# Designing a minibinder against a DUF5082 protein

The target is a DUF5082 domain-containing protein from Lactobacillus sp. XA3, possibly represented here by a single domain. Its binding site is a long helical surface that mixes hydrophobic, polar and charged side chains. Every structure and outcome below is computed rather than measured, with each effect judged by comparing predicted interfaces.

Target sequence: MSKYDELTQTEHDKRIESENVEQTMRKVRQLQESYDEHFQRANRFFEEIGFEFRGSDQSNIFNSMREDQARQARNTRQRFSDYETNLRSMNRKLETELDEVVAAKKQALREESQ

Starting binder, 84 residues in three helices: MEAEYRRLLREVAGIDDPDLRRDLEETVAYWFVFVFEVKDEVKRFARRLKEAGGDSEELAEEFRAFWRRVKEQVREAARRARRR

Here is the predicted structure of the unmutated complex.
């Protein structure tokens, strides 16, 4: 197997990996939107109950439940943000590696012509 | 709603990061429990509290214990969901 052929296989493998990273990024975004929608529904429910009991000595119970839910939502958003950052970093690395492989393929072709 | 729960679990199963997958499974389990179990119990508690004049430490304590159990149910449901 020539050096050019080895580099062609490497390029193919990296392009597949890049496509997988991009697909994962799209899926993460869709999941984030779905979770935000569900957290908003839960928040509206606790807001309705809290409003019903405004002025009650026991209204703090409903406020505590809402805060627990809001904390879970914030933690989940942060995890999505971190994951997205990692995927973008991985995608940038793959783009750089692909540029290097393409350049190496061009050099290998020139050397074979000599 | 049960179909939505299954849809969300399928979306989560495709994520390679095990920590993110775990967090999301717990969140989906919380939502599922919330829709089917918690919402009705919160409404019943609110009705009972309203009937007691809005002030009952006994009911409040009873409901705090309930809320602790809900949080444990979410963790348990998330563990079951991770087994498929």

Each trial alters the working design, the best one so far. Numbered residues belong to the binder unless marked as the target's.

## Trial 1

L8F and R10E change helix 1, and E57D and F63L helix 3. F63 rests against target I61 and M65, L8 and E57 graze the target, and R10 has no steady partner. May I ask whether these substitutions reduce the binder's hold?

Prediction: No, the hold is about the same, and they are not kept. L63 retains both partners and adds target F62, suggesting that this hydrophobic patch does not require a ring.

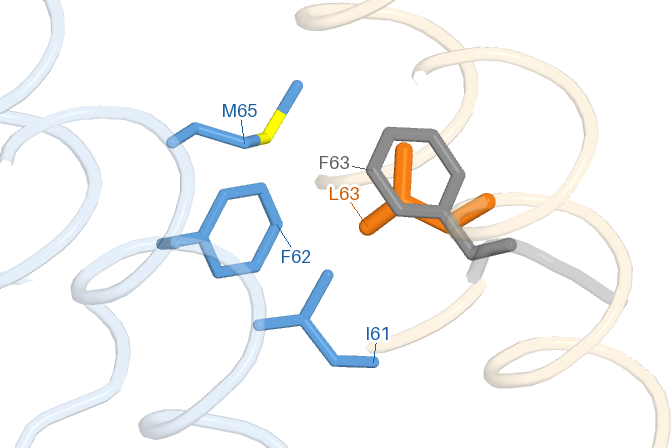
F63L beside target I61, F62 and M65, with the old side chain gray, the new one orange and target residues blue. Here and below, any dashes link polar atoms that lie close in one sampled model; only those that persist from model to model count as bonds in the text.

## Trial 2

D19R and L24F come with D55P and S56T. L24, in helix 2, touches target F80, while loop residue D55 lies near the like-charged target D57. Is this variant expected to keep, gain or lose binding?

Prediction: Likely to lose binding, so it is dropped. No reliable bound arrangement emerges. A crowded ring at 24 or a loop stiffened by proline could be responsible.

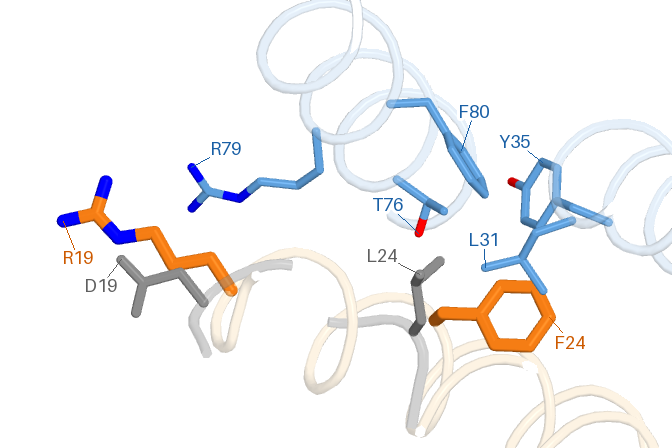
L24F and D19R with target L31, Y35, R79 and F80.

## Trial 3

W31Q replaces a helix 2 tryptophan lying against target H38 and A42, and E57R a glutamate that brushes target Q58. Does the pair raise, lower or preserve binding?

Prediction: It lowers binding and is discarded. The binder's placement is uncertain, but glutamine may cover this surface less well than a broad aromatic ring.

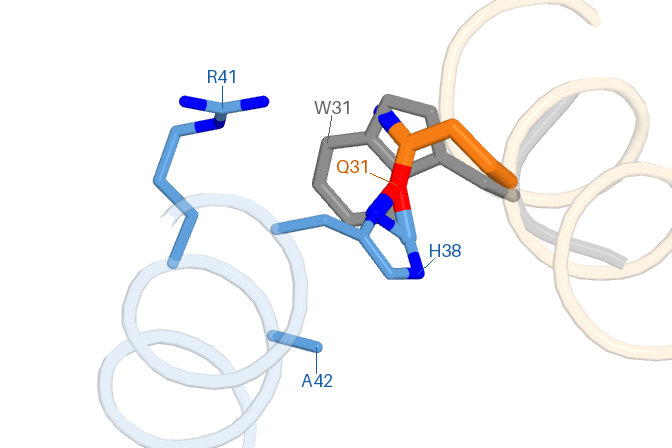
W31Q with target H38, R41 and A42.

## Trial 4

T27L, F34I and V42Y all alter helix 2. T27 touches target Y35; F34 meets target A42, F45 and F46; V42 meets target F45 and M65. Would you say this variant binds more tightly or more loosely?

Prediction: More loosely, so the working design stays. The variant cannot be placed reliably. Tyrosine may be too bulky at 42, though any of the three could be responsible.

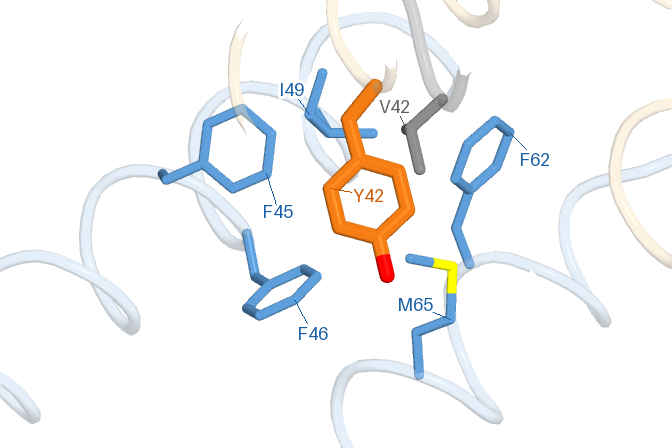
V42Y with target F45, F46, I49 and M65.

## Trial 5

E4D, D16L and D23Y alter three acidic residues. E4 hydrogen-bonds to target H38, D16 has no steady partner, and D23 forms a salt bridge with target R79. Does the hold weaken?

Prediction: No, it is essentially unaffected, and the working design stands. D4 loses target H38, while Y23 lies against target T76 and R79. New packing may offset the lost polar bonds.

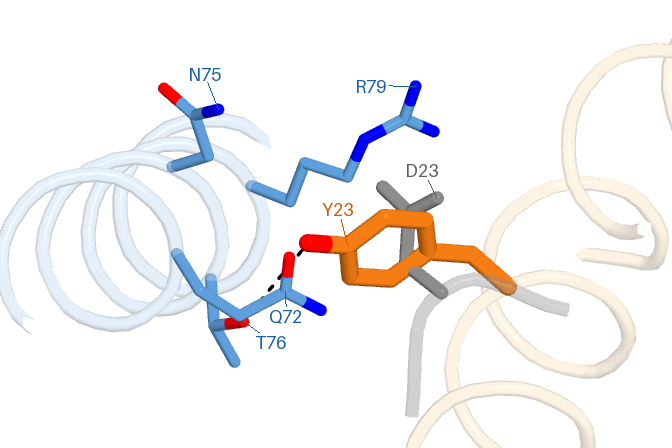
D23Y with target Q72, N75, T76 and R79.

## Trial 6

D16K and D55N change two loop aspartates, the first unpartnered and the second close to target D57. Should we expect binding to be kept, gained or lost?

Prediction: Likely to be kept, with neither substitution adopted. K16 reaches target N20, and N55 hydrogen-bonds to the backbone of target D57. Any relief of charge repulsion may be cancelled by lost contacts with target Y35 and F46.

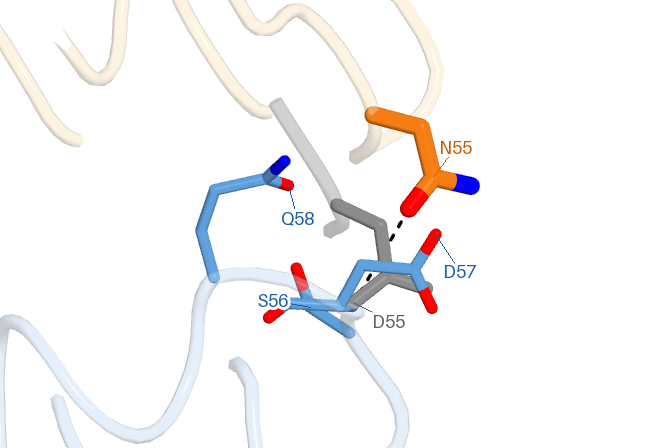
D55N with target S56, D57 and Q58, the old binder laid onto the new pose.

## Trial 7

L8F and E25R change residues with little or no contact. Alongside them, L24M changes the leucine on target F80, and K50L removes a lysine that pairs with target E52 and touches target F53. Is binding raised, lowered or preserved?

Prediction: Lowered, and the set is dropped. No dependable pose shows why. L8F is tolerated in trial 1, so suspicion falls on the others, including the loss of charge at 50.

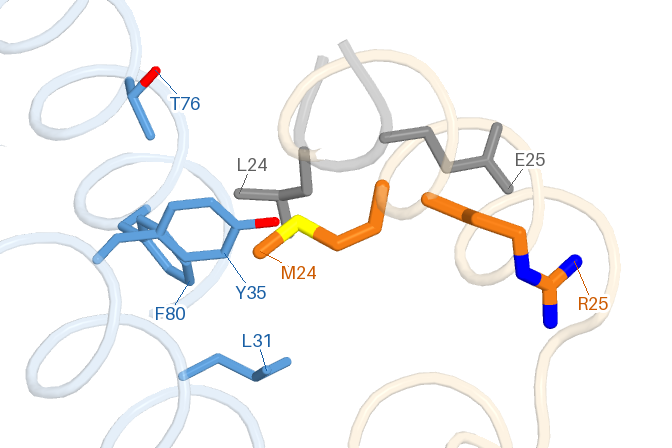
L24M and E25R with target L31, Y35 and F80, the variant laid onto the earlier design's pose.

## Trial 8

L8K, E25Q, S56L and A60W change residues that at most skim the target, as A60 does at target Q58 and I61. Could you tell me whether binding becomes tighter or looser?

Prediction: Neither; it is about the same, and nothing carries forward. K8 hydrogen-bonds to target S34, and W60 covers target S56, Q58 and F62. However, L49 and K50 lose packing, so the large ring may merely trade contacts.

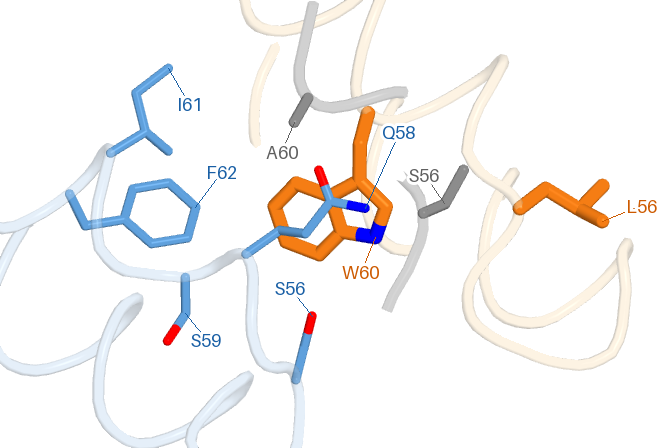
A60W and S56L with target S56, Q58, I61 and F62.

## Trial 9

Y30F, F34L, K50R and D55Q come together. Y30 brushes target Q69; F34 meets target A42, F45 and F46; K50 pairs with target E52; D55 neighbors target D57. Do they reduce the hold?

Prediction: No, the hold is much the same, and the working design remains. F30 gains target F46, while L34 keeps only target F45, a possible even exchange. R50 ends up near the like-charged target R54.

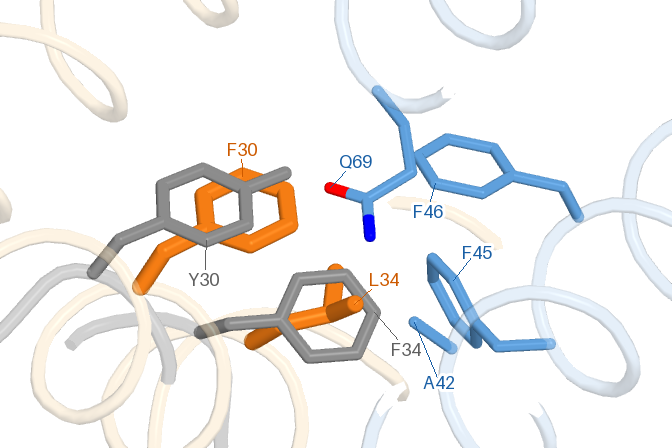
F34L and Y30F with target A42, F45, F46 and Q69.

## Trial 10

The substitutions are D23Q, V28L, K39A and E57R. D23 pairs with target R79 and K39 touches target F45, while V28 and E57 make little or no contact. Would you expect the variant to keep, gain or lose binding?

Prediction: Likely to gain binding, and all four enter the working design. Q23 hydrogen-bonds to target T76 while still touching target R79, L28 reaches target Y35, and A39 retains target F45. Longer side chains at 23 and 28 plausibly help, though neither is tested alone.

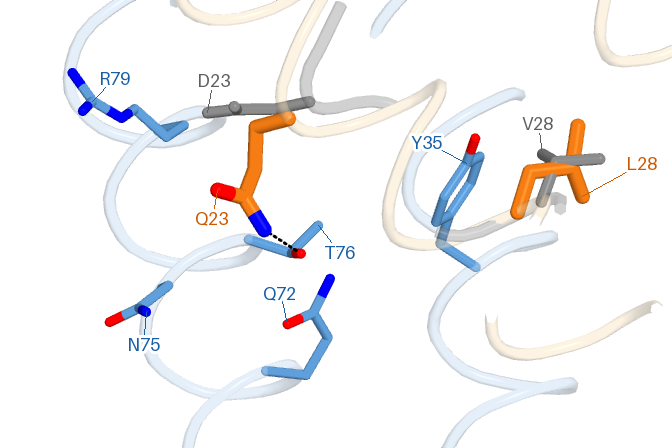
D23Q and V28L with target Y35, T76 and R79.

## Trial 11

A39E and K43A change two residues resting on target F45, and G54N changes a loop glycine at the interface's edge. Do they raise, lower or preserve binding?

Prediction: They lower it and are discarded. E39 gains a salt bridge with target R41, and N54 a backbone hydrogen bond to target Q58, but A43 scarcely reaches target F45. Losing lysine's long carbon chain against that ring may outweigh both gains.

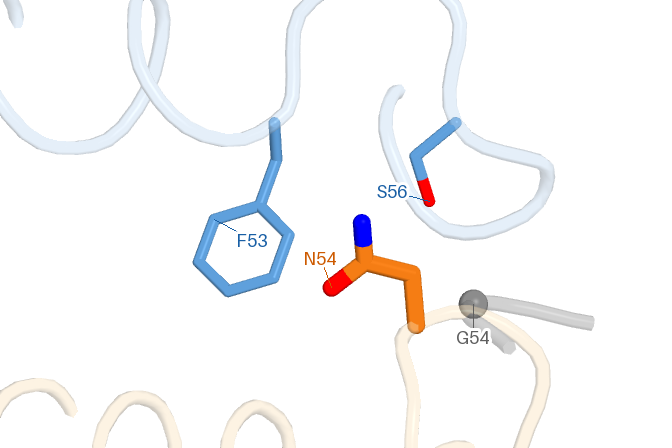
G54N with target F53 and S56.

## Trial 12

D16E, W31F and K43R each conserve chemical character. D16 grazes target Y83, W31 touches and hydrogen-bonds to target H38, and K43 lies on target F45. Does this variant bind more tightly or more loosely than the working design?

Prediction: More tightly, and all three are kept. E16 has no steady partner, F31 and R43 maintain the packing, and V12 gains target Y35. Tryptophan's hydrogen bond seems dispensable, but the contacts do not clearly explain the gain.

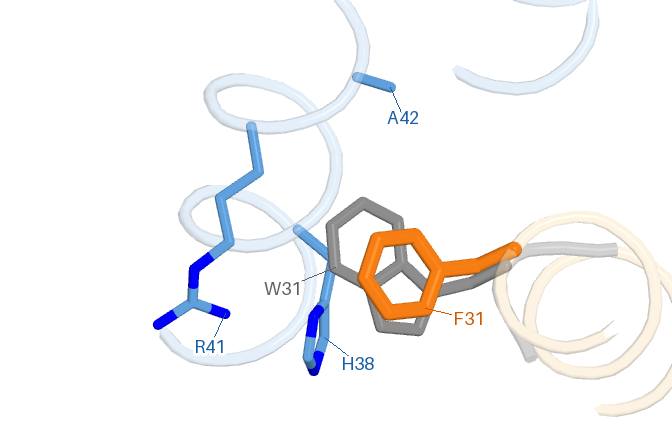
W31F with target H38, R41 and A42.

## Trial 13

F34L, V35H and K50R lie along helix 2. F34 now touches target F45 and F46, V35 has no steady partner, and K50 rests on target F53. If I may ask, is the hold reduced?

Prediction: No, it becomes far firmer, and all three carry forward. L34 adds target A42, H35 meets target R41 and A42, and R50 forms a salt bridge with target E52. Since F34L and K50R bring no gain in trial 9, histidine's added contacts may matter most, although the surrounding sequence also differs.

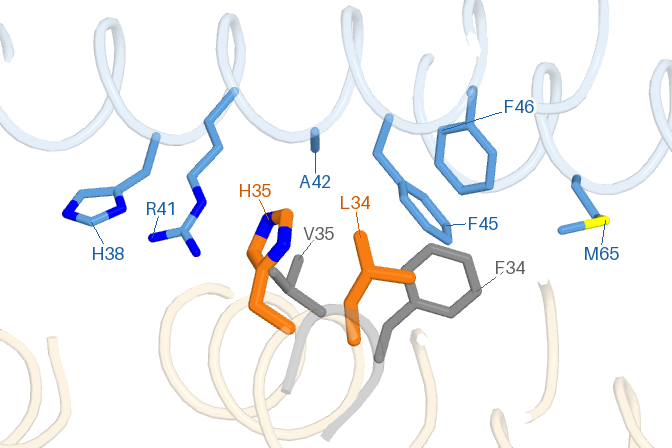
F34L and V35H with target R41, A42, F45 and F46.

## Trial 14

L8Y, D17N, E26Q and L49H come next. D17 touches target Y83 and L49 touches target F53, while L8 and E26 make only glancing contact. Is binding likely to be kept, gained or lost?

Prediction: Lost by a wide margin, so the set is dropped. Y8 and H49 gain hydrogen bonds to target H38 and Q58 respectively, but E4 loses its bond to target H38, and D19 its salt bridge with target R79. Polar histidine may also suit target F53 less well than leucine does.

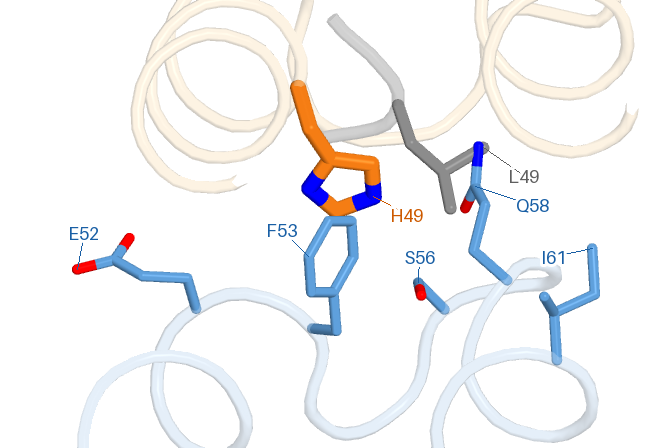
L49H with target F53, S56 and Q58.

## Trial 15

E11R reverses a helix 1 charge that skims target L31, and V42I enlarges a valine against target F45 and I49. Does this raise, lower or preserve binding?

Prediction: It raises binding, and both join the working design. R11 lies along target L31 and hydrogen-bonds to target S34, while I42 additionally reaches target M65. One extra carbon may fill space that the tyrosine of trial 4 would overfill, though either substitution could supply the gain.

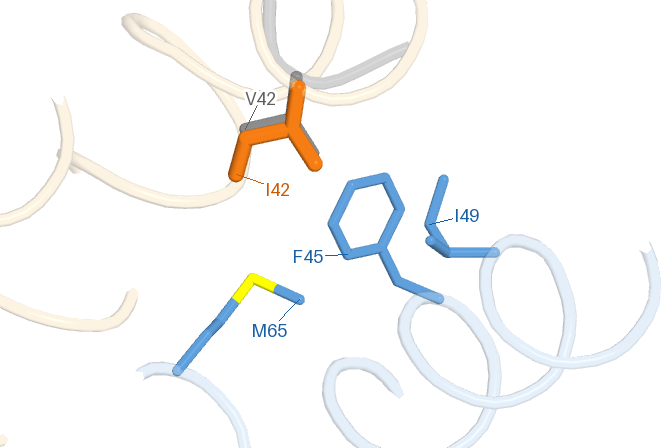
V42I with target F45, I49 and M65.

## Trial 16

V12T, L24E and A46P change three nonpolar contacts. V12 and L24 share target L31 and Y35, L24 also meets target F80, and A46 sits against target I49 and F53. Would you expect tighter or looser binding?

Prediction: Far looser, so none is kept. No trustworthy pose emerges, but burying a charge at 24 and interrupting helix 2 with proline are both plausible causes.

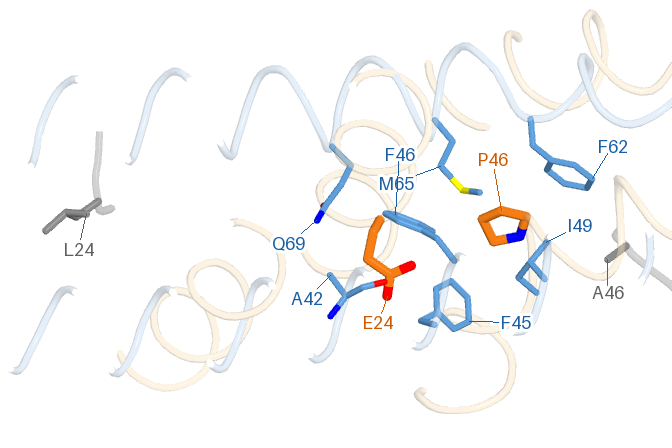
L24E and A46P, the variant laid onto the earlier design's pose, with target F45, F46, I49 and F62.

## Trial 17

F31Q removes a ring nestled among target Y35, H38 and F39, while R64E changes an unpartnered helix 3 residue. Does the pair reduce the hold?

Prediction: Yes, greatly, and it is discarded. Q31 hydrogen-bonds to target Q69 but loses target Y35, neighboring T27 and Y30 lose hydrogen bonds, and E64 touches target I61. Together with trial 3, this suggests that position 31 needs an aromatic ring.

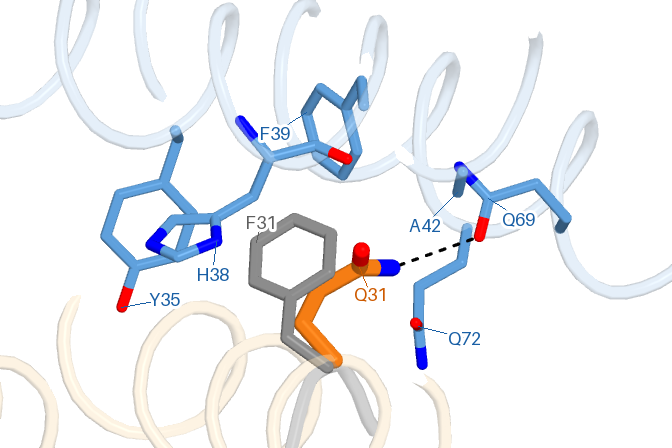
F31Q with target Y35, H38, F39 and Q69.

## Trial 18

L8M, V12I, Q23H and Y30R span two helices. L8 grazes the target; V12 meets target L31 and Y35; Q23 meets target N75, T76 and R79; Y30 hydrogen-bonds to target Q69. Should the variant keep, gain or lose binding?

Prediction: Likely to lose it, leaving the working design unchanged. M8 gains packing and H23 bonds to target T76, but I12 and R30 make only faint contact. That retreat, with the lost salt bridge from D19 to target R79, may explain the decline.

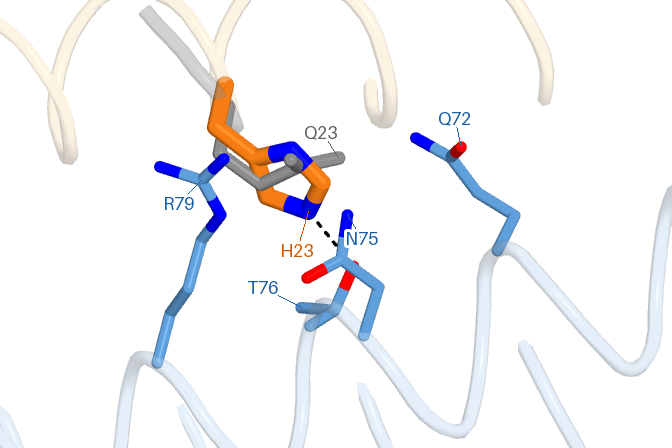
Q23H with target Q72, N75, T76 and R79.

## Trial 19

V12A trims the valine on target L31 and Y35, E26M changes a residue skimming target Q72, and R43M replaces an arginine that touches target F45 and pairs with target E48. Is binding raised, lowered or preserved?

Prediction: Sharply lowered, and the set is dropped. A12 hardly reaches its partners, M26 stays marginal, and M43 touches target F45 and I49 without the salt bridge. A gap at 12 and the missing charge are plausible costs.

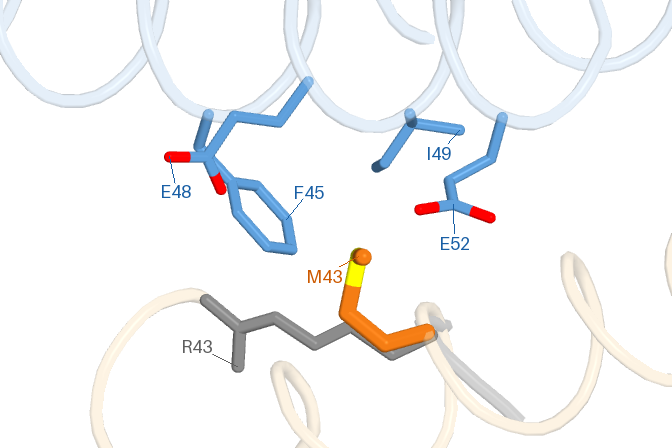
R43M with target F45, E48, I49 and E52.

## What this target wants

The best design comes from trial 15 and accumulates the substitutions of trials 10, 12, 13 and 15. Its interface is confidently modelled, and it is predicted to bind far better than the start.

Final sequence: MEAEYRRLLRRVAGIEDPDLRRQLEETLAYFFVLHFEVADEIRRFARRLREAGGDSRELAEEFRAFWRRVKEQVREAARRARRR

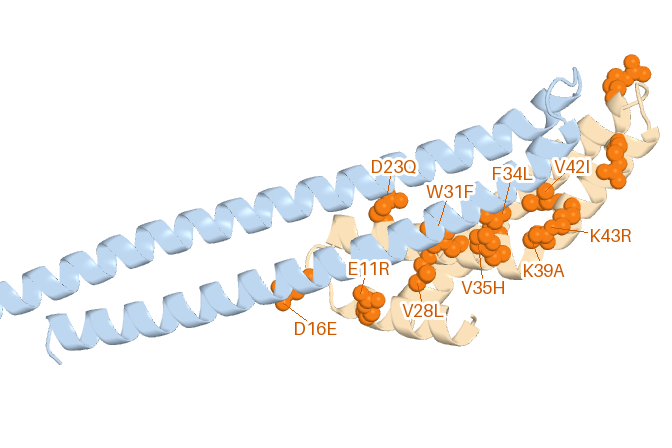
The final complex, with the target pale blue, the binder pale orange and side chains that differ from the start as orange spheres.

Because substitutions come in groups, preferences at single positions are inferences. The predictions favor a closely fitted hydrophobic stripe, carried mainly by helix 2: valine at 12 and leucine at 24 against target L31 and Y35, an aromatic ring at 31, and aliphatic L34, I42, A46 and L49 along target F45, F46, I49 and F53. From helix 3, F63 and W67 cover target I61, F62 and M65.

Along the edges, they favor glutamine at 23, tyrosine at 30, histidine at 35, and arginines at 11, 43 and 50, which combine packing with polar bonds to target S34, E48 and E52 respectively.

They disfavor variants with glutamine at 31, tyrosine at 42, proline at 46, histidine at 49, an uncharged residue at 43, or any tested replacement of V12 or L24. Extra hydrogen bonds are not expected to rescue a design that gives up its central packing.